The target was a DUF2508 domain-containing protein from Bacillota, and the binder was a nanobody. The site was a largely helical surface of aromatic and aliphatic side chains interspersed with asparagines and arginines.

Target sequence: MTVGRRRGKNPRQEERQFLMEGVAQTRVLLNQAYAQFNLHSDPDLVESCVYEINALRSRYSYLVRQVKRLDASDEGLS

Starting nanobody sequence: EVQLVESGGGVVQPGGSLRLSCAASGFNFSRDIMYWYRQAAGIERELIASIINPFITDYVDSVKGRFTISRDNSENTMYLQMNSLRAEDTGLYYCAKAKGIKLVFFGDDTDNVYWGQGTLVTVSS

Computed backbone of the complex, before any changes:
Amino acid sequence: MTVGRRRGKNPRQEERQFLMEGVAQTRVLLNQAYAQFNLHSDPDLVESCVYEINALRSRYSYLVRQVKRLDASDEGLS
Amino acid sequence: EVQLVESGGGVVQPGGSLRLSCAASGFNFSRDIMYWYRQAAGIERELIASIINPFITDYVDSVKGRFTISRDNSENTMYLQMNSLRAEDTGLYYCAKAKGIKLVFFGDDTDNVYWGQGTLVTVSS
């Protein structure tokens, strides 16, 4: 790793932590949106939940992919 | 009591098609997310597709474009249309639902999931 010793975490570890916090938050939001989808009977509110779930799924997929890319770059470091 | 019963498995040639069904009872099927998993010999069960409704579906990359998940809420039945089948698609196929109102994500453990008995799909030349 080319990053020198600094106070706190190196830049790659900081990026990974930020991404992992985003993954965790997006899972919370997805479960909340799914719970709302299950509560609503009104067709317009149900449709709104559908769009929200799809948007959050796209965000989740992106974040997971970025974590996987960082982990692949760190292969061999342990 | 939650019951999930898979059917439609069989033996097909590579490139062939099969349609699997999952008959569900004992819960509010129309509002619950449903899943298909598969298990090849020597491999753990793999989540391959999920459906909340026709507009909220997801697939693992290895089946995208070949498999289509669907549901008929009036018959409490979920389906998996499998086209362009390959030898690596051979395995037991399970329908599933999470215990409670929650999502299961790709790679999650399955400790809190209801399973069917599975239906066998064999793709052989």
């Amino acid at each position: 790793m080319t990053v020198g010793r600094r106070r706190g975490k190196n830049p790659r570890q900081e990026e990974r932590q930020f991404l992992m916090e985003g993954v965790a938050q997006t899972r919370v939001l997805l479960n909340q949106a799914y719970a709302q989808f299950n509560l609503h009977s009104d067709p317009d509110l149900v449709e709104s939940c559908v769009y929200e779930i799809n948007a959050l799924r796209s965000r989740y997929s992106y974040l997971v992919r970025q974590v996987k890319r960082l982990d692949a770059s760190d292969e061999g470091l342990s | 009591e939650v019951q999930l019963v898979e059917s439609g498995g069989g033996v097909v040639q590579p490139g062939g098609s099969l349609r699997l069904s999952c008959a569900a009872s004992g819960f509010n099927f129309s509002r619950d997310i449903m899943y298909w998993y598969r298990q090849a010999a020597g491999i753990e069960r793999e989540l391959i597709a999920s459906i909340i409704n026709p507009f909220i579906t997801d697939y693992v990359d290895s089946v995208k474009g070949r498999f289509t998940i669907s549901r008929d809420n009036s018959e409490n039945t979920m389906y998996l249309q499998m086209n362009s089948l390959r030898a690596e698609d051979t395995g037991l196929y399970y329908c599933a639902k999470a215990k409670g109102i929650k999502l299961v994500f790709f790679g999650d453990d399955t400790d809190n999931v209801y399973w069917g008995q599975g239906t066998l799909v064999t793709v052989s030349s």

Residues were numbered sequentially along each chain, without an antibody numbering scheme. All structures and outcomes came from computation, and none from experiment.

Initially, the nanobody's CDR1 engaged target Y34, F37, N38 and H40, while CDR2 reached from Y34 and F37 to V50, I53, N54 and R57. CDR3 covered target R27, L30, N31 and Y60 and also met Y34 and N38. Each variant was made from and compared with the best design so far, termed the template.

For K102G+L103I, predicted binding was about level, and the template stood. In CDR3, I103 reproduced the leucine's packing against target L30 and Y34 and its backbone hydrogen bond to N31, while the lysine removed had been peripheral. Elsewhere, binder R31 lost some hydrogen bonds and gained another.

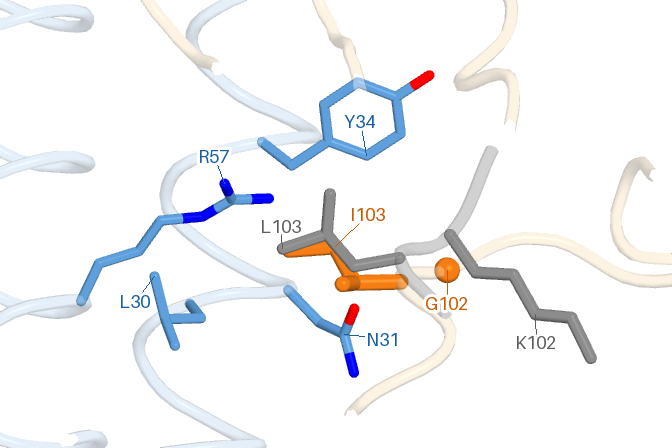
K102G+L103I beside target L30, N31, Y34 and R57, with old side chains gray, new ones orange and target residues blue. The close-ups each come from a single predicted structure, whose polar contacts are dashed; only those that persist from model to model count as bonds in the text.

I33V+T57I was predicted to bind better and became the template. In CDR1, the smaller valine retained both the packing and the backbone hydrogen bond with target Y34. Binder position 57 in CDR2, formerly just grazing target R57, gained a backbone hydrogen bond to it. That bond may have helped, although neither mutation was tested alone.

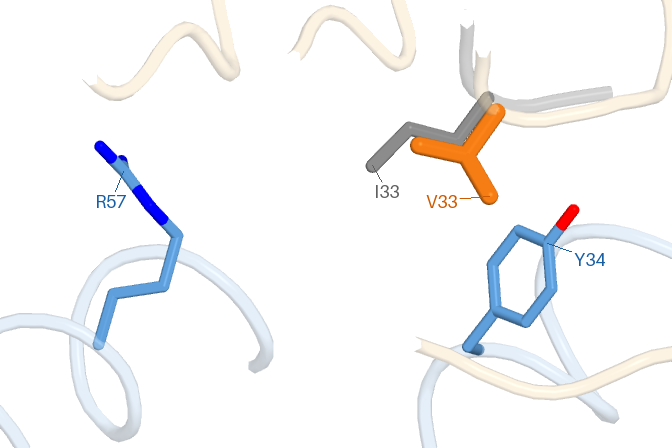
I33V beside target Y34 and R57.

D32S+L103I was evaluated next, and the prediction was favorable, so both mutations were carried forward. Binder D32 had only skirted target Y34 and N38 in the template, and serine remained marginal, while I103 preserved the leucine's contacts. Binder R31 gained packing and a hydrogen bond with target F37, but other contacts were lost, leaving the source of the gain unclear.

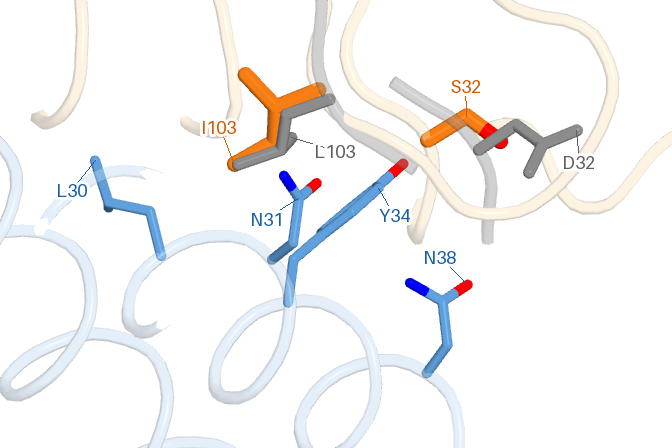
D32S+L103I beside target L30, N31, Y34 and N38.

In this binder, S32Y+I56L greatly reduced predicted binding. Y32 made little contact despite its size, and L56 in CDR2 lay against target V50, I53, N54 and R57 just as isoleucine had. Moving the side-chain branch may have spoiled the fit, but the contacts did not explain so large a loss.

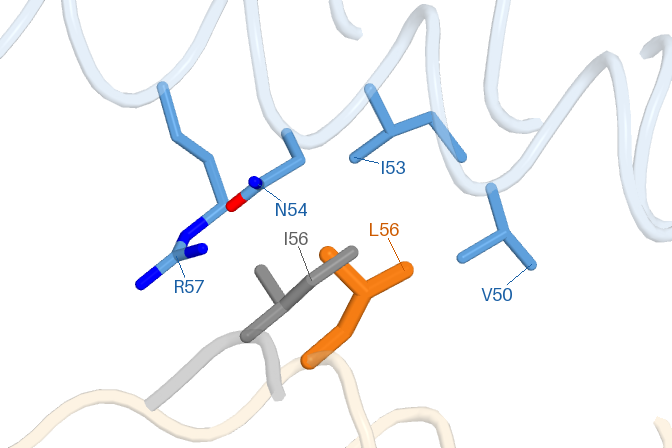
I56L among target V50, I53, N54 and R57.

For I56D+I101L, predicted binding was down. Aspartate gave up the isoleucine's packing and made only a backbone hydrogen bond to target R57, which also lost its salt bridge to binder D58. Since L101 in CDR3 still rested on target Y34 and N38, the charge introduced beside a partly hydrophobic patch was the likelier cause.

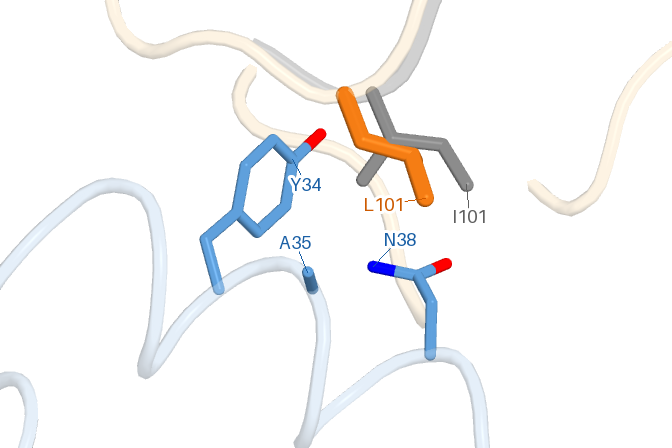
I101L beside target Y34, A35 and N38.

I56N+I101E was predicted to bind far worse. N56 formed hydrogen bonds to target N54 and R57 but left V50 and I53, while E101 kept its packing and added a hydrogen bond to target N38. Polar groups must shed water to enter an interface, and the new bonds apparently repaid neither that cost nor the lost hydrophobic contact.

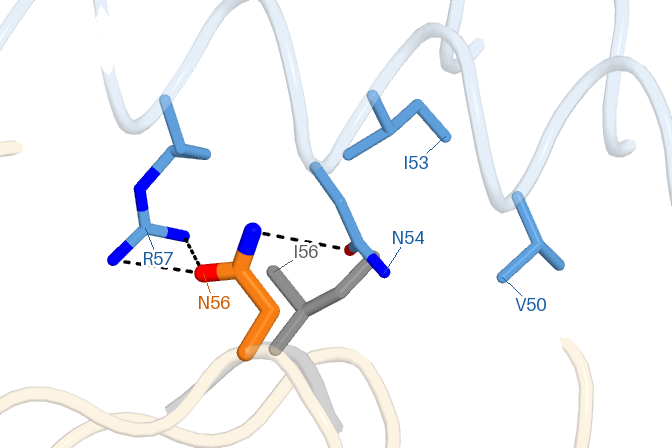
I56N among target V50, I53, N54 and R57.

When I56L+D108I was evaluated, the prediction was strongly unfavorable, and the complex could not be modelled reliably. Isoleucine could not replace the salt bridge between binder D108 and target R27. However, I56L had already appeared in a much poorer variant, so the loss could not be assigned to the missing charge alone.

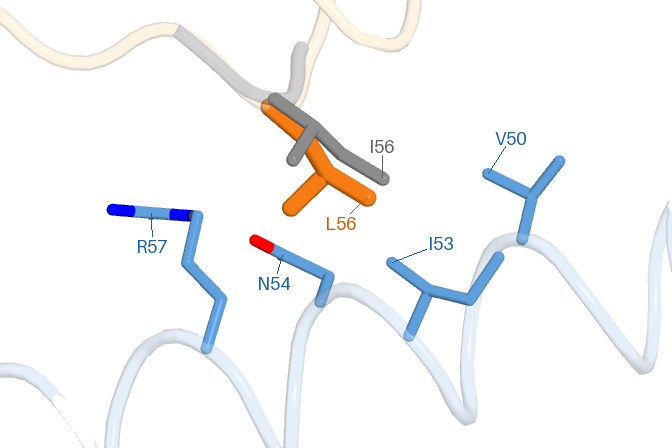
I56L, laid onto the template's pose, among target V50, I53, N54 and R57.

I101L+F105Y sharply lowered predicted binding. L101 still met target Y34 and N38, and Y105 in CDR3 occupied the phenylalanine's place against target R27, L30 and Y60. The unchanged contacts offered no explanation, though the added hydroxyl may have been poorly accommodated.

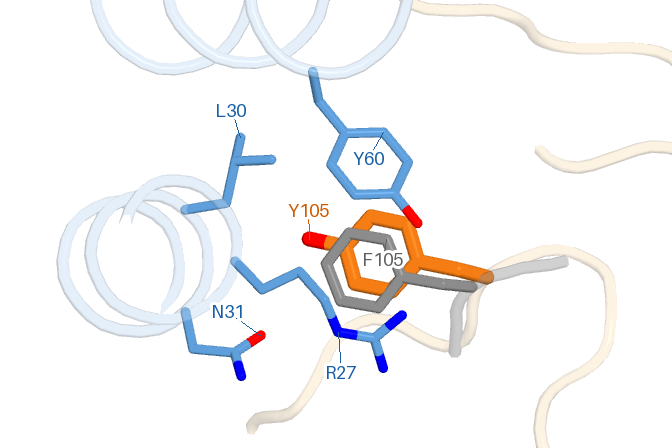
F105Y among target R27, L30, N31 and Y60.

For V33L+F105S, predicted binding was far down, and no dependable binding mode emerged. Serine was presumably too small and polar to span target R27, L30 and Y60 as the phenyl ring had. The longer leucine beside target Y34 may also have contributed.

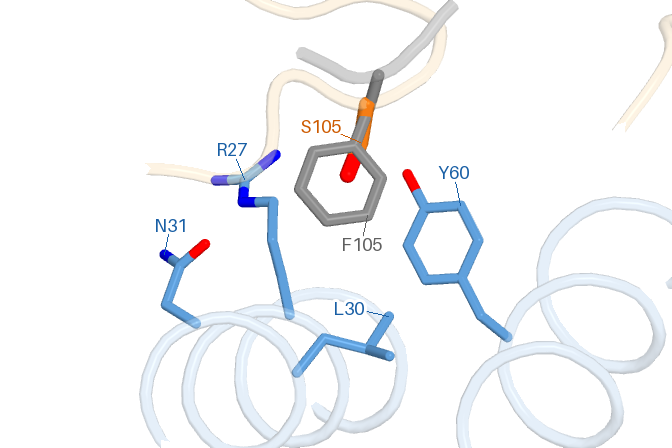
F105S among target R27, L30, N31 and Y60.

D58K+F105E came out far worse in the prediction, with the nanobody's placement uncertain. Judged from the template, lysine put a positive charge where binder D58 had paired with target R57, and glutamate removed the ring resting on target L30 and Y60. Either could have been damaging.

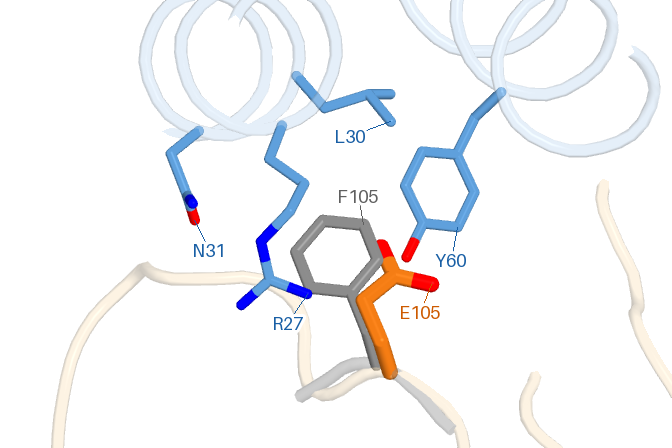
F105E, laid onto the template's pose, among target R27, L30, N31 and Y60.

Evaluation of V33I+I52L gave a favorable prediction, and this variant became the template. Binder position 33 returned to isoleucine, with the same contacts to target Y34. In CDR2, I52 had only brushed target F37 and I53, whereas leucine settled against F37, and elsewhere binder I103 gained packing with target N31. A closer hydrophobic fit was a plausible explanation, though the credit belonged to the pair.

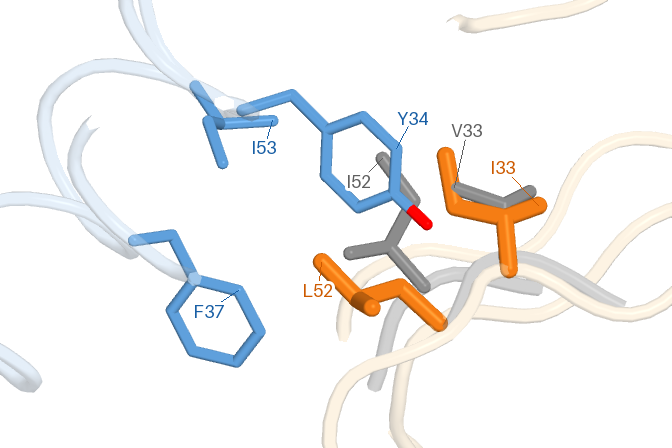
V33I+I52L beside target Y34, F37 and I53.

In the new template, R31S+K102Q greatly reduced predicted binding. Binder R31 had lain against target F37 and hydrogen-bonded to the backbones of F37 and H40, whereas serine made only a backbone hydrogen bond to target Y34. Binder position 102 was marginal before and after, so the loss of arginine's reach probably dominated.

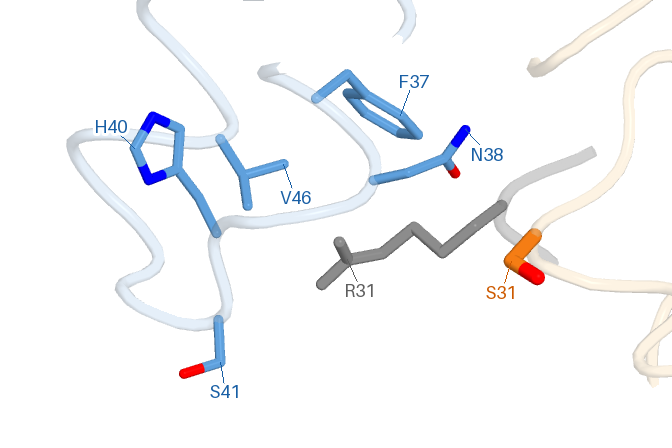
R31S beside target F37, N38, H40, S41 and V46.

For I33Y+I57E, predicted binding was essentially flat, and the template was kept. Tyrosine preserved the packing and backbone hydrogen bond with target Y34, and glutamate preserved the backbone hydrogen bond to target R57. Main-chain bonds can survive very different side chains, which may explain this tolerance.

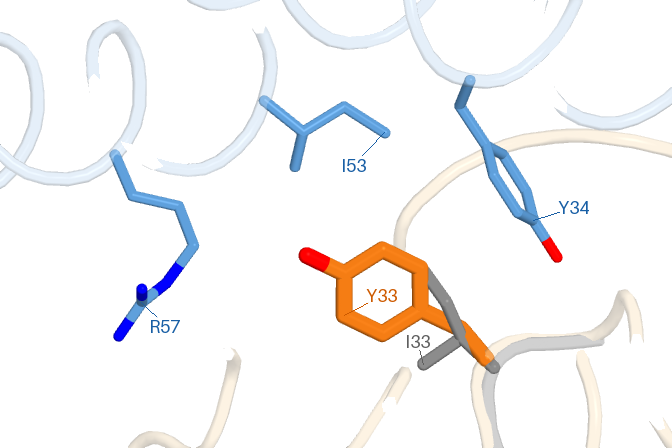
I33Y beside target Y34, I53 and R57.

S32T+F105I was predicted to bind much worse. T32 remained at the edge of the interface, while I105 reached target R27 and Y60 but no longer L30. Hydrophobicity alone therefore seemed insufficient at binder position 105, where a flat ring could cover more of the surface.

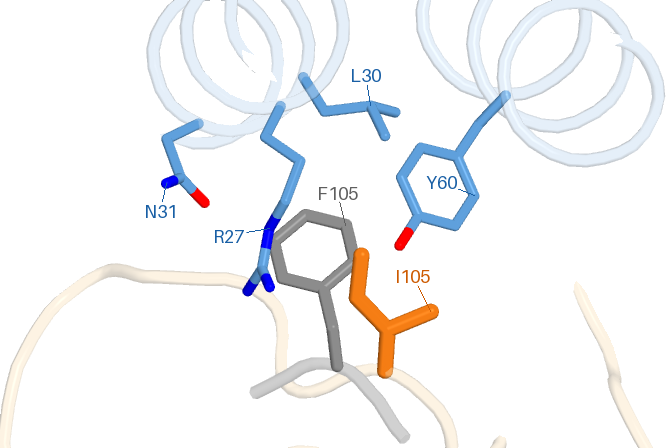
F105I among target R27, L30, N31 and Y60.

S30A+R31I received a strongly unfavorable prediction and yielded no trustworthy complex. Binder S30 had scarcely contacted target F37, which made R31I the likelier cause. Isoleucine offered a nonpolar surface but no side-chain donors for the target backbone at F37 and H40.

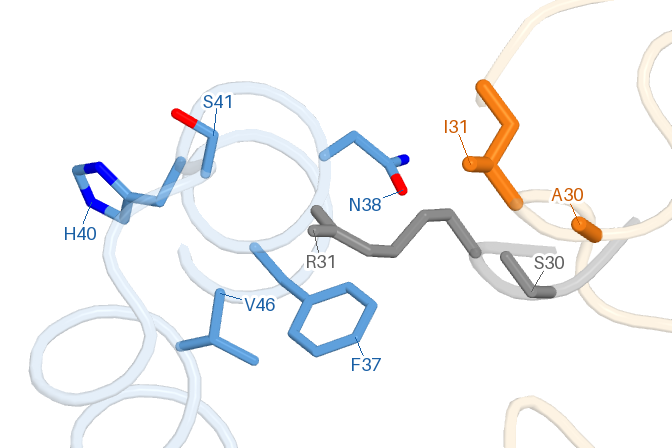
S30A+R31I beside target F37, N38, H40, S41 and V46.

I33L+K102G markedly weakened predicted binding. L33 kept the contacts with target Y34 and binder position 102 stayed peripheral, so the contacts did not account for the result. The earlier tolerance of K102G, in a different pair and background, pointed tentatively to leucine's shape. Bulk alone was an unlikely reason, since tyrosine had been accommodated there.

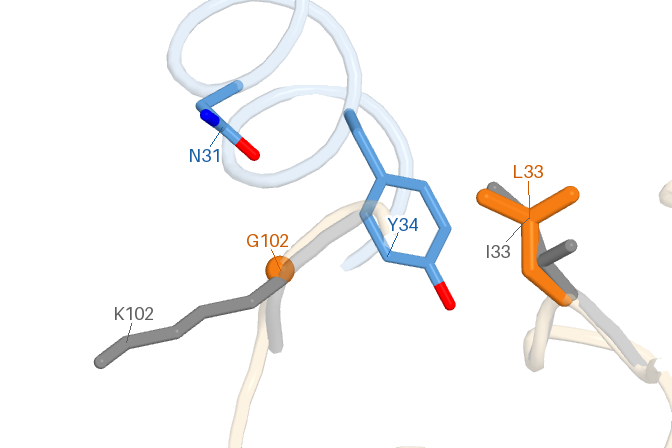
I33L+K102G beside target N31 and Y34.

For I33A+F55K, predicted binding was steeply down. Alanine kept the backbone hydrogen bond to target Y34 but lost the packing against it. In CDR2, K55 gained contact with target V50 and a backbone hydrogen bond to N54, where phenylalanine had hardly engaged. The lost packing, or a new positive charge near target R57, may have outweighed these additions.

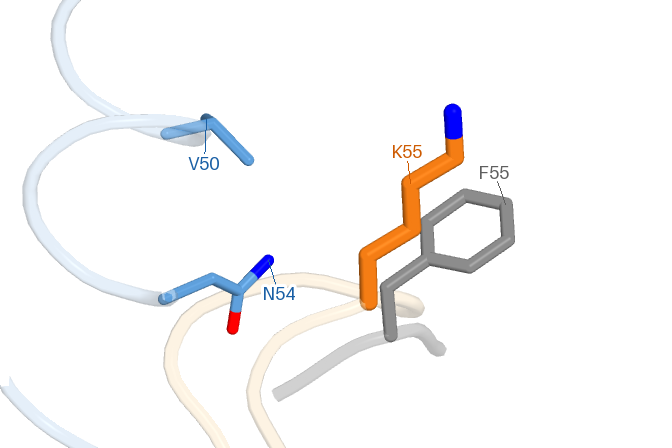
F55K beside target V50 and N54.

The best design overall was the template established by V33I+I52L. It differed from the start by D32S+I52L+T57I+L103I, was predicted to bind far better, and had a confidently modelled interface.

Final nanobody sequence: EVQLVESGGGVVQPGGSLRLSCAASGFNFSRSIMYWYRQAAGIERELIASILNPFIIDYVDSVKGRFTISRDNSENTMYLQMNSLRAEDTGLYYCAKAKGIKIVFFGDDTDNVYWGQGTLVTVSS

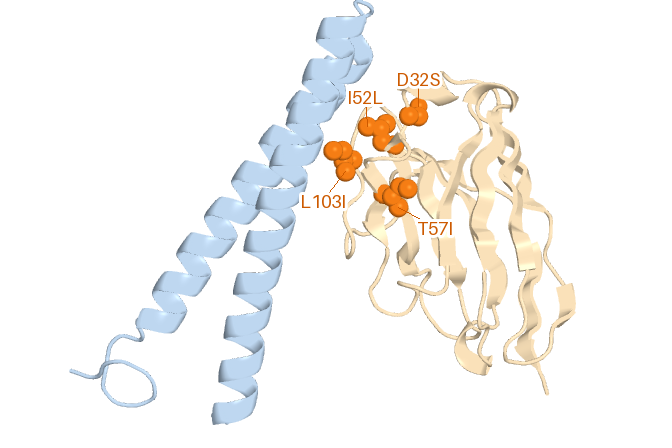
The final complex, with the target pale blue, the nanobody pale orange and side chains that differ from the start as orange spheres.

Although mutations were always paired, the predictions consistently favored closely fitted hydrophobic side chains supported by polar anchors. On the binder, these were phenylalanine at 105 against target R27, L30 and Y60, isoleucine at 56 against target I53 and R57, leucine at 52 against target F37, and isoleucines at 33, 101 and 103 around target Y34. The favored anchors were binder R31, bonding to the target backbone at F37 and H40, and binder D58 and D108, pairing with target R57 and R27 respectively. Binder position 57 bonded through its main chain and appeared more permissive, and the best design had a small serine at 32. The predictions argued against replacing binder R31, I56 or F105, even with close relatives of the latter two, and less directly against removing either anchoring aspartate, changing I101, or placing leucine or alanine at 33.